Client: Which surface of the target does this nanobody cover? The target is an unannotated protein from an Actinomycetes bacterium, possibly just one domain of it.

Target: MELRQGPPQLGSSQVRGRGLLVAMTIEQIFDTLAVRLISENVSGLSLKINWHFTDMSGTADERWLLGLSHRTLYSVQGRNDEKAQATLTMARSTLISIIIQETTFLDEIGKGSIVIDGDATALLTIFGNLDAFPNSFNIVEP

Starting nanobody: DVQLQESGGGLVQAGGSLRLSCAASGSTLTNSYVGWWRQAPGKEREFVARINNGGKITLADSVKGRFTISIDSAENTLALQMNRLKPEDTAVYYCFALNKHPYWGQGTQVTVSS

Predicted structure:
Amino acid sequence: MELRQGPPQLGSSQVRGRGLLVAMTIEQIFDTLAVRLISENVSGLSLKINWHFTDMSGTADERWLLGLSHRTLYSVQGRNDEKAQATLTMARSTLISIIIQETTFLDEIGKGSIVIDGDATALLTIFGNLDAFPNSFNIVEP
Amino acid sequence: DVQLQESGGGLVQAGGSLRLSCAASGSTLTNSYVGWWRQAPGKEREFVARINNGGKITLADSVKGRFTISIDSAENTLALQMNRLKPEDTAVYYCFALNKHPYWGQGTQVTVSS
Repeated sequence: MELRQGPPQLGSSQVRGRGLLVAMTIEQIFDTLAVRLISENVSGLSLKINWHFTDMSGTADERWLLGLSHRTLYSVQGRNDEKAQATLTMARSTLISIIIQETTFLDEIGKGSIVIDGDATALLTIFGNLDAFPNSFNIVEP
Repeated sequence: DVQLQESGGGLVQAGGSLRLSCAASGSTLTNSYVGWWRQAPGKEREFVARINNGGKITLADSVKGRFTISIDSAENTLALQMNRLKPEDTAVYYCFALNKHPYWGQGTQVTVSS
């Protein structure tokens, strides 16, 4: 009756990590990006990216602003800024898959799972200056 | 590996036209995020025109009504038709494509004489 107790623990760290990260709020996810920012590489930069999460429609999480200012990443729930350099349209679940390293941001752009409206080079500036450490909490750690 | 090669730059009188072309090898431009940027002497590189990876076309305000961007999927080329050129359009024009990786061309010089 092992099926009644849930799936086998095959790939358990990967499965356990995804479950924990699926429970993370979008704010917590963006906070992990902020920790990874290599601040010396972004001196003098001011960039804003709107995020539209298609699987969060009708909720407060449908739209977020992620900004870079004074060498710091910040986020604002429910904000869409007309002066932002780009808007990303994607599922929150796609963002989770990227953070746990099941896929990459660039791969999902290539598949069309992420649609970029605006200046893609601004996105590359932000993501190109993140620390190489995994931003997915490796989640087996509380 | 993707390579982008621009062509079609040159010297043209104000009011004239040029057509830039960007040939891609190693990746398909259709459904990619593609576009043109330019850099004038003493200025930062600036956006000119793009087709995003959903097919939406956007042009910079300074070139709206004068420039047209398109993809020829059969030849796998990105084109920029530039009409009613002005001296302030003088710049090196760069092709850009984003699929699984970002790629820039080496640039082609456009010079518009008054």

Consultant: It covers a short strand, the adjoining loops and nearby helices. Numbering sequentially along each chain, the binder's Y33 in CDR1 and R50, N52 and N53 in CDR2 hydrogen-bond to the target's backbone between I109 and A120. Its CDR3 lies against target L106, I109, T121 and L124. All the structures and outcomes here are computed from models of the interface, not measured.

Client: Take that design as the reference until a variant beats it. Tell me if N to G at position 53, with G to P at position 54, compromises binding.

Consultant: Yes, predicted binding is compromised. The binder's N53 hydrogen-bonds to the backbone of target I109, I114 and I116, while its G54 only brushes target V115. The variant cannot be placed reliably. Glycine has no side chain to make those bonds and proline restricts the loop, so either could be responsible.

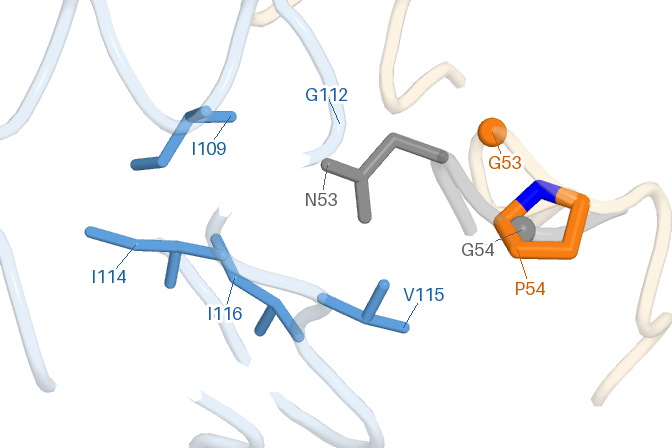
N to G at position 53 and G to P at position 54 are laid onto the reference pose near target I109, I114, V115 and I116, with old side chains gray, new ones orange and target residues blue. Only one of the repeated predictions is pictured each time, with dashes for its possible hydrogen bonds; the discussion ignores those that don't recur across predictions.

Client: True or false: N to H at position 52, with P to W at position 102, strengthens binding.

Consultant: False; modelled binding gets weaker. The binder's N52 rests against target I116 and bonds to its backbone, and P102 in CDR3 sits on target L124. No dependable pose emerges for the variant. Both replacements are bulkier, so crowding is plausible at either site.

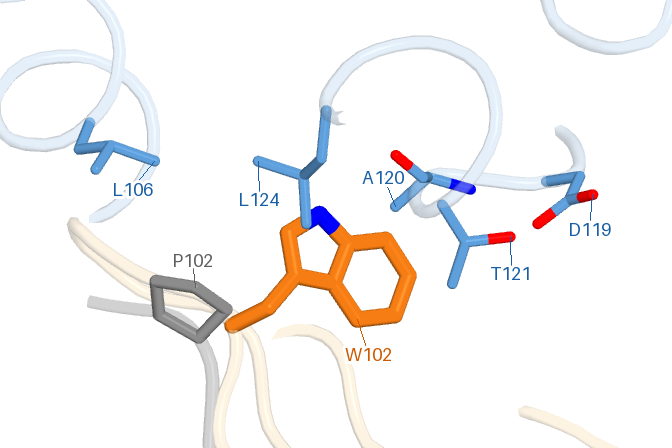
P to W at position 102 is overlaid on the reference pose near target L106, T121 and L124.

Client: Would N to R at position 52, alone, be a step backward?

Consultant: Yes, binding is predicted to worsen, and the pose is again uncertain. This time the loss belongs to position 52. I infer that a long, charged arginine fits poorly where the short asparagine meets the target's strand at I116.

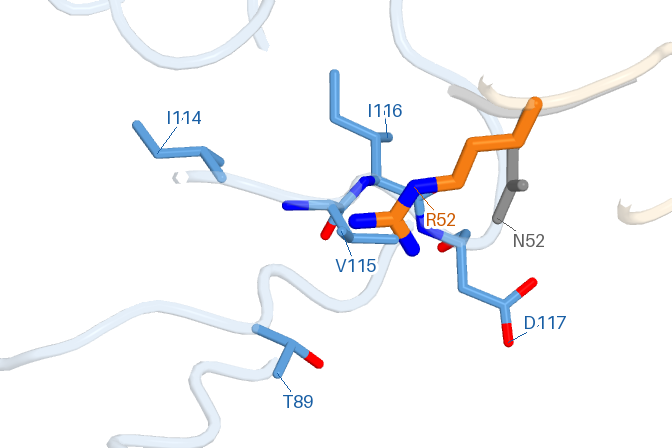
N to R at position 52 is overlaid on the reference pose beside target V115, I116 and D117.

Client: Will the target be bound less tightly after N to Y at position 99 and P to A at position 102?

Consultant: No, more tightly in the prediction, so this becomes the reference. In CDR3, N99 skims target L106, I109 and G110, and Y99 finds no consistent partner. A102 keeps proline's contact with target L124, adds I139, and forms backbone-to-backbone hydrogen bonds with target N138 and V140. The binder's Y103 and W104 also engage V140, and its N53 settles against target I109. Alanine has the backbone NH that proline lacks, which may allow the pairing, though neither substitution appears alone.

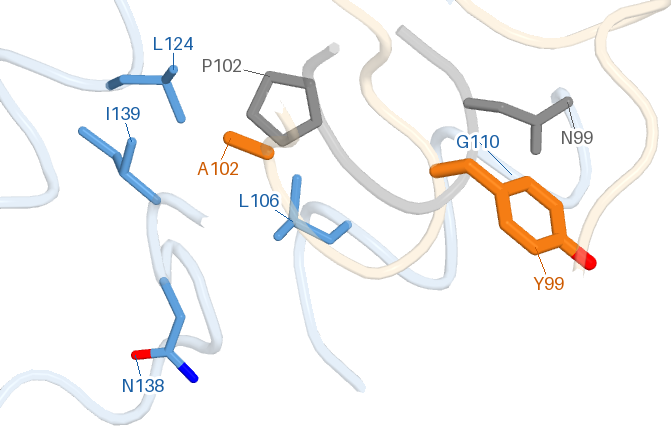
P to A at position 102 and N to Y at position 99 appear with target L106, L124, N138 and I139.

Client: If you tried K to M at position 100 with H to W at position 101, what would you anticipate?

Consultant: A decline in computed binding. In CDR3, M100 grazes target L106 and D107 much as K100 does, but loses a faint contact with S136. H101 lies against target S136 and N138, whereas W101 merely brushes L106. Losing the histidine's packing may be the cost, although a positive charge disappears too.

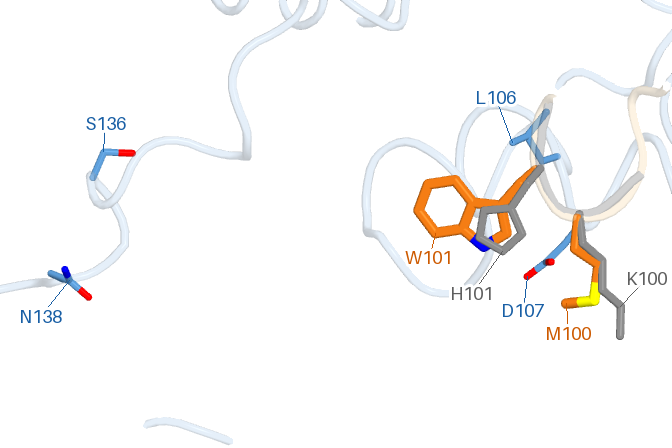
H to W at position 101 and K to M at position 100 appear with target L106, D107, S136 and N138.

Client: True or false: a variant with N to D at position 53 and F to Y at position 96 would outperform the reference.

Consultant: False, it is expected to underperform badly, and it has no trustworthy pose. The binder's N53 can donate hydrogen bonds to the target's backbone oxygens, which aspartate cannot. F96 in CDR3 rests on target T121 and L124, where an added hydroxyl might not fit. Either could explain the drop.

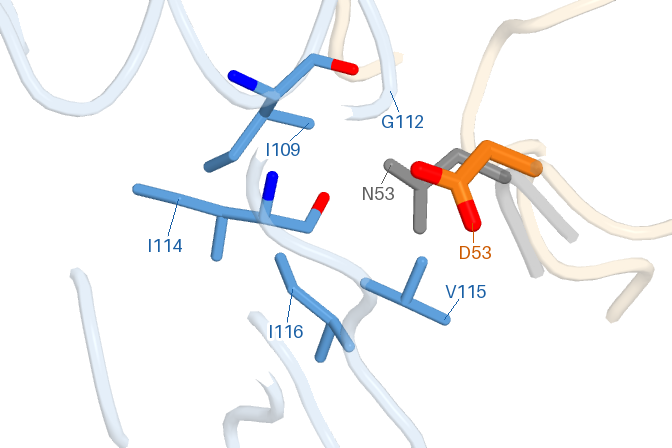
N to D at position 53 is overlaid on the reference pose near target I109, I114 and I116.

Client: Tell me if G to D at position 54 compromises binding.

Consultant: Yes, severely, according to the prediction. The binder's G54 hardly meets target V115, yet with aspartate the complex has no reliable arrangement. That faint contact doesn't explain it. Perhaps CDR2 needs glycine's backbone freedom, which would also fit the earlier proline result.

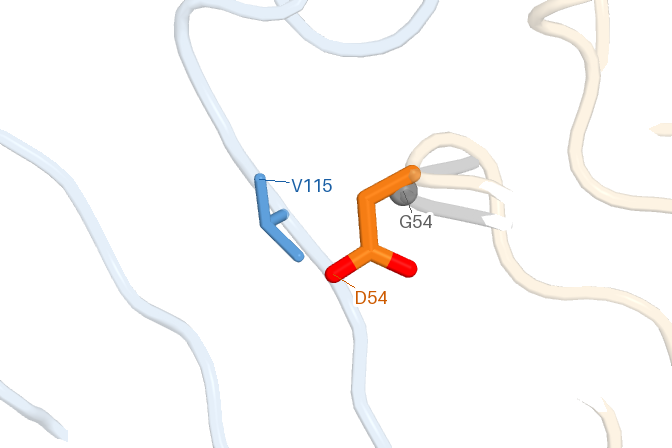
G to D at position 54 appears beside target V115.

Client: True or false: R to S at position 50, with N to G at position 52, strengthens binding.

Consultant: True, predicted binding improves, and both are carried into the reference. The binder's S50 keeps the hydrogen bond to the backbone of target G118 without arginine's packing. G52 gives up the bond to target I116 and only grazes I116 and D117. Meanwhile, the binder's Y33 gains packing on target G118, and framework W37 packs against and hydrogen-bonds to target D119.

Smaller side chains may let those aromatics settle closer. That apparently outweighs losing binder K56's salt bridge to target D117, W104's backbone bond to target V140 and N53's packing on target I109.

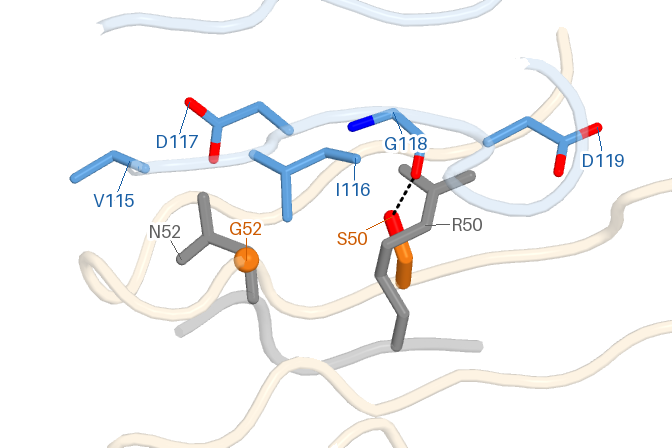
N to G at position 52 and R to S at position 50 appear along target V115 through D119.

Client: Would F to M at position 96 be a step backward?

Consultant: No, a large predicted step forward, making this the reference. The binder's F96 presses on target L124, whereas M96 only lightly meets T121, and the binder's N53 regains its packing on target I109. The local contacts don't account for so large a gain. A flexible methionine may let the rest of the interface seat better than a rigid ring does.

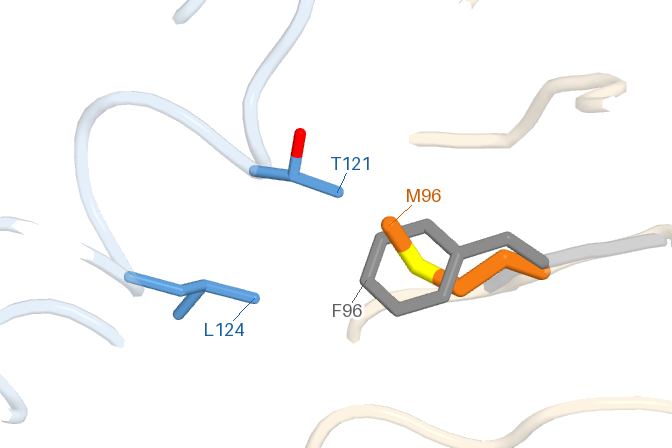
F to M at position 96 appears with target T121 and L124.

Client: Will the target be bound less tightly after Y to F at position 33 and L to M at position 98?

Consultant: Yes, far less tightly in the model. The binder's Y33 nestles against target I116, G118 and A120 and hydrogen-bonds to the backbone of G118 and A120. In the variant the pose shifts: F33 lies on target L106 and L124, while binder position 98 moves from target L106 to A120 and L124. The missing hydroxyl may be what holds the binder in register, though methionine could contribute to the shift.

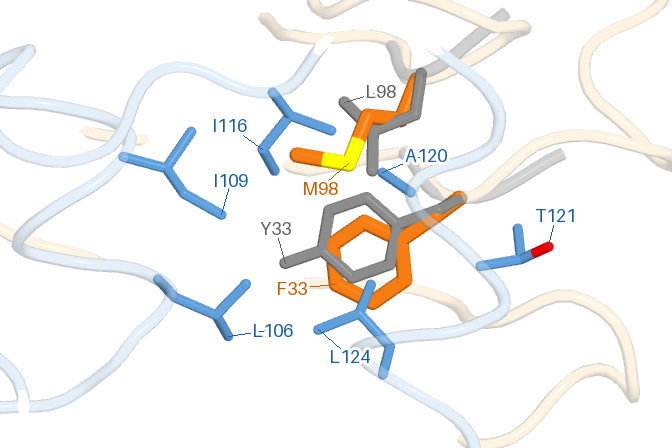
Y to F at position 33 and L to M at position 98 appear near target L106, I116, A120 and L124, with the old binder laid onto the new pose.

Client: What would you anticipate from S to E at position 50?

Consultant: A steep decline in predicted binding. The binder's S50 bonds to the backbone of target G118, and the glutamate variant finds no convincing pose. Arginine is accommodated here in earlier designs, so length alone is an unlikely cause. I suspect repulsion from the target's D117 and D119.

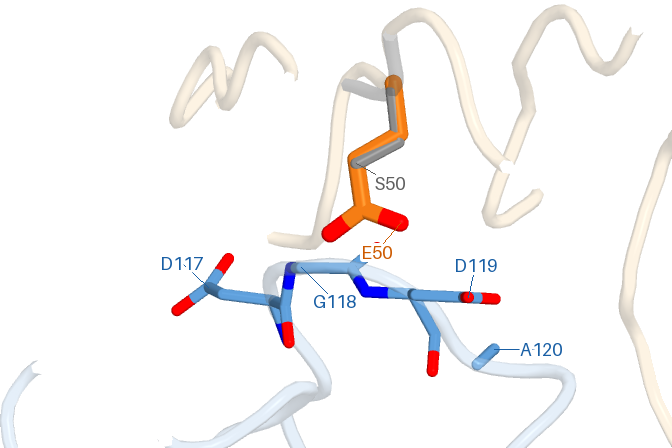
S to E at position 50 is overlaid on the reference pose near target D117, G118 and D119.

Client: True or false: a variant with L to W at position 98 and H to R at position 101 would outperform the reference.

Consultant: False, it is predicted to fall far short. The binder's L98 rests on target L106, while W98 also reaches I109, I116, A120 and L124. Binder position 101 just brushes L106 with either side chain. More contact need not mean a better fit: tryptophan may intrude on the patch that the binder's Y33 uses, although arginine's share is unknown.

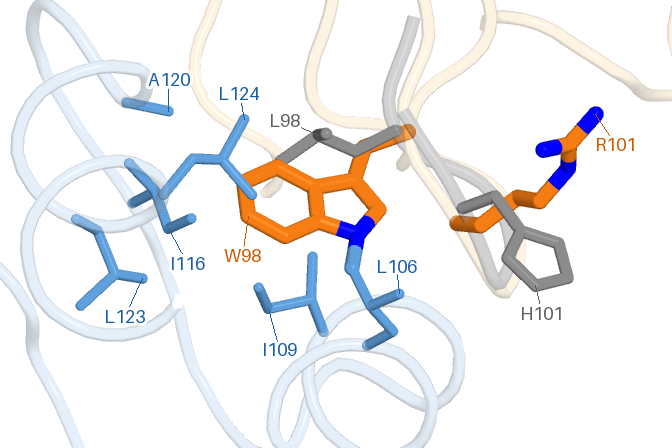
L to W at position 98 and H to R at position 101 appear with target L106, I109, I116, A120 and L124.

Client: Tell me if Y to F at position 33, with N to P at position 53, compromises binding.

Consultant: Yes, computed binding suffers greatly, and no pose is credible. Phenylalanine lacks the hydroxyl for bonding to target G118 and A120, and proline lacks the side-chain amide for target I109, I114 and I116. Together they probably remove much of the grip on the target's backbone.

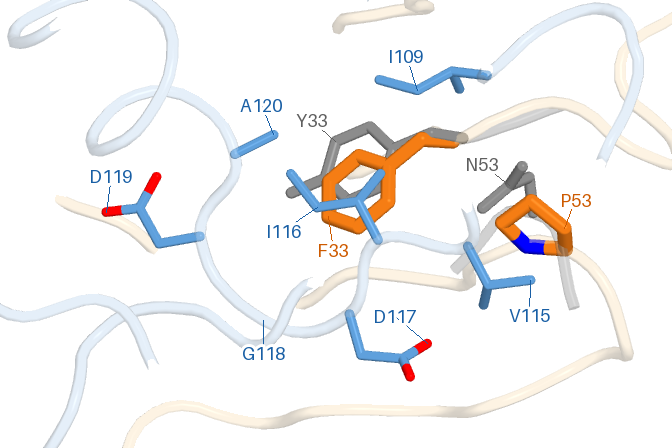
Y to F at position 33 and N to P at position 53 are overlaid on the reference pose near target I109, I116, G118 and A120.

Client: True or false: G to N at position 52, with N to P at position 53, strengthens binding.

Consultant: False; predicted binding gets much weaker. The binder's restored N52 hydrogen-bonds to target D117, and its K56 recovers the salt bridge there, but P53 makes no lasting contact. Those gains apparently cannot replace N53's bonds to the target's backbone and its packing on target I109.

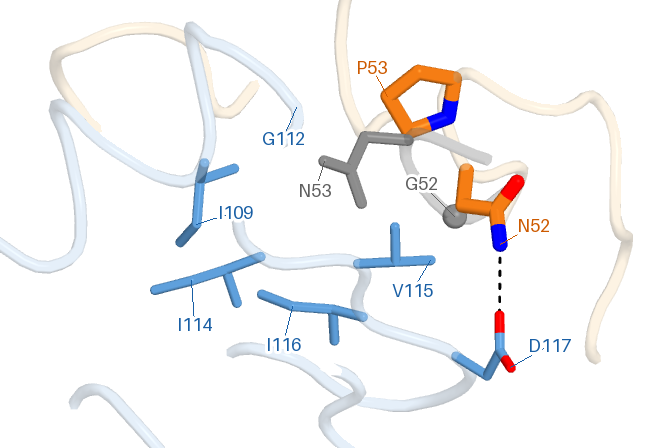
N to P at position 53 and G to N at position 52 appear with target I109, I114, I116 and D117.

Client: Would Y to W at position 33, with S to L at position 50, be a step backward?

Consultant: Yes, modelled binding worsens sharply, leaving the pose unresolved. The binder's Y33 and S50 both bond to the backbone of target G118. Each substitution removes a hydroxyl and adds bulk, which probably suits this closely approached loop poorly, but their effects cannot be separated.

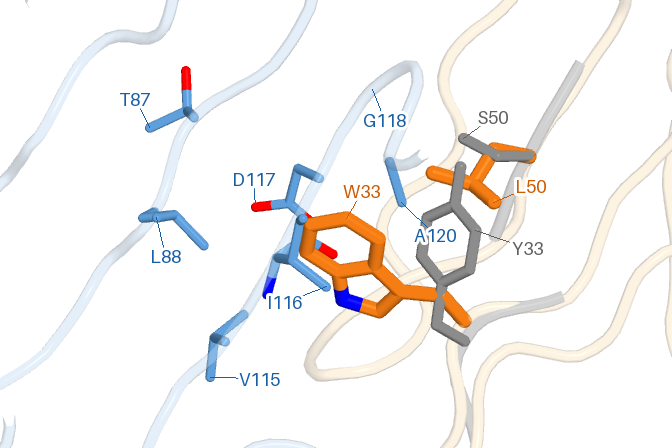
Y to W at position 33 and S to L at position 50 are overlaid on the reference pose near target I116, D117, G118 and A120.

Client: Which design comes out best overall?

Consultant: The one carrying R to S at position 50, N to G at position 52, F to M at position 96, N to Y at position 99 and P to A at position 102. It is predicted to bind far better than the start, with a confidently modelled interface.

Final nanobody: DVQLQESGGGLVQAGGSLRLSCAASGSTLTNSYVGWWRQAPGKEREFVASIGNGGKITLADSVKGRFTISIDSAENTLALQMNRLKPEDTAVYYCMALYKHAYWGQGTQVTVSS

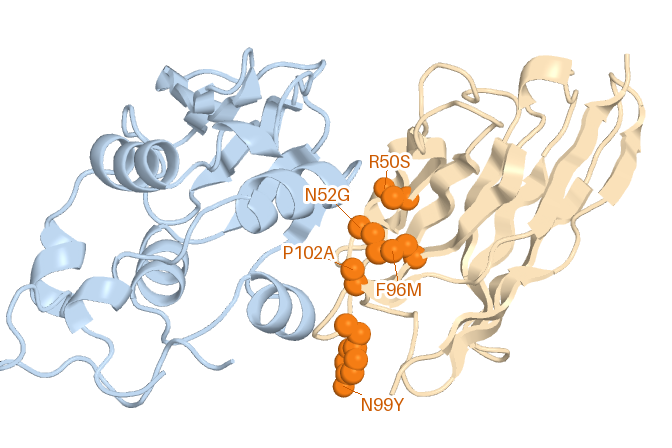
The whole final complex shows the target in pale blue and the binder in pale orange, with side chains that differ from the start as orange spheres.

Client: So what does this target want from a binder?

Consultant: The predictions favor hydrogen bonds to its exposed backbone: from tyrosine at binder position 33 to target G118 and A120, asparagine at 53 to target I109, I114 and I116, and small hydroxyl side chains at 50 and 58 to target G118. Around these, the binder's aromatic W37, F47 and W104 cover target G118, D119 and T121. Its L98 rests on target L106, its K56 on target D117, and its D61 forms a salt bridge with target K83.

They also favor flexible methionine at binder position 96, glycine at 54 and, on evidence from paired substitutions, glycine at 52 and alanine at 102, although alanine's added contacts are not prominent in the final interface. They argue against acidic residues at 50, 53 or 54, proline at 53 or 54, extra bulk at 52 or 98, and replacing Y33. Of those warnings, only glutamate at 50, arginine at 52 and aspartate at 54 rest on single substitutions.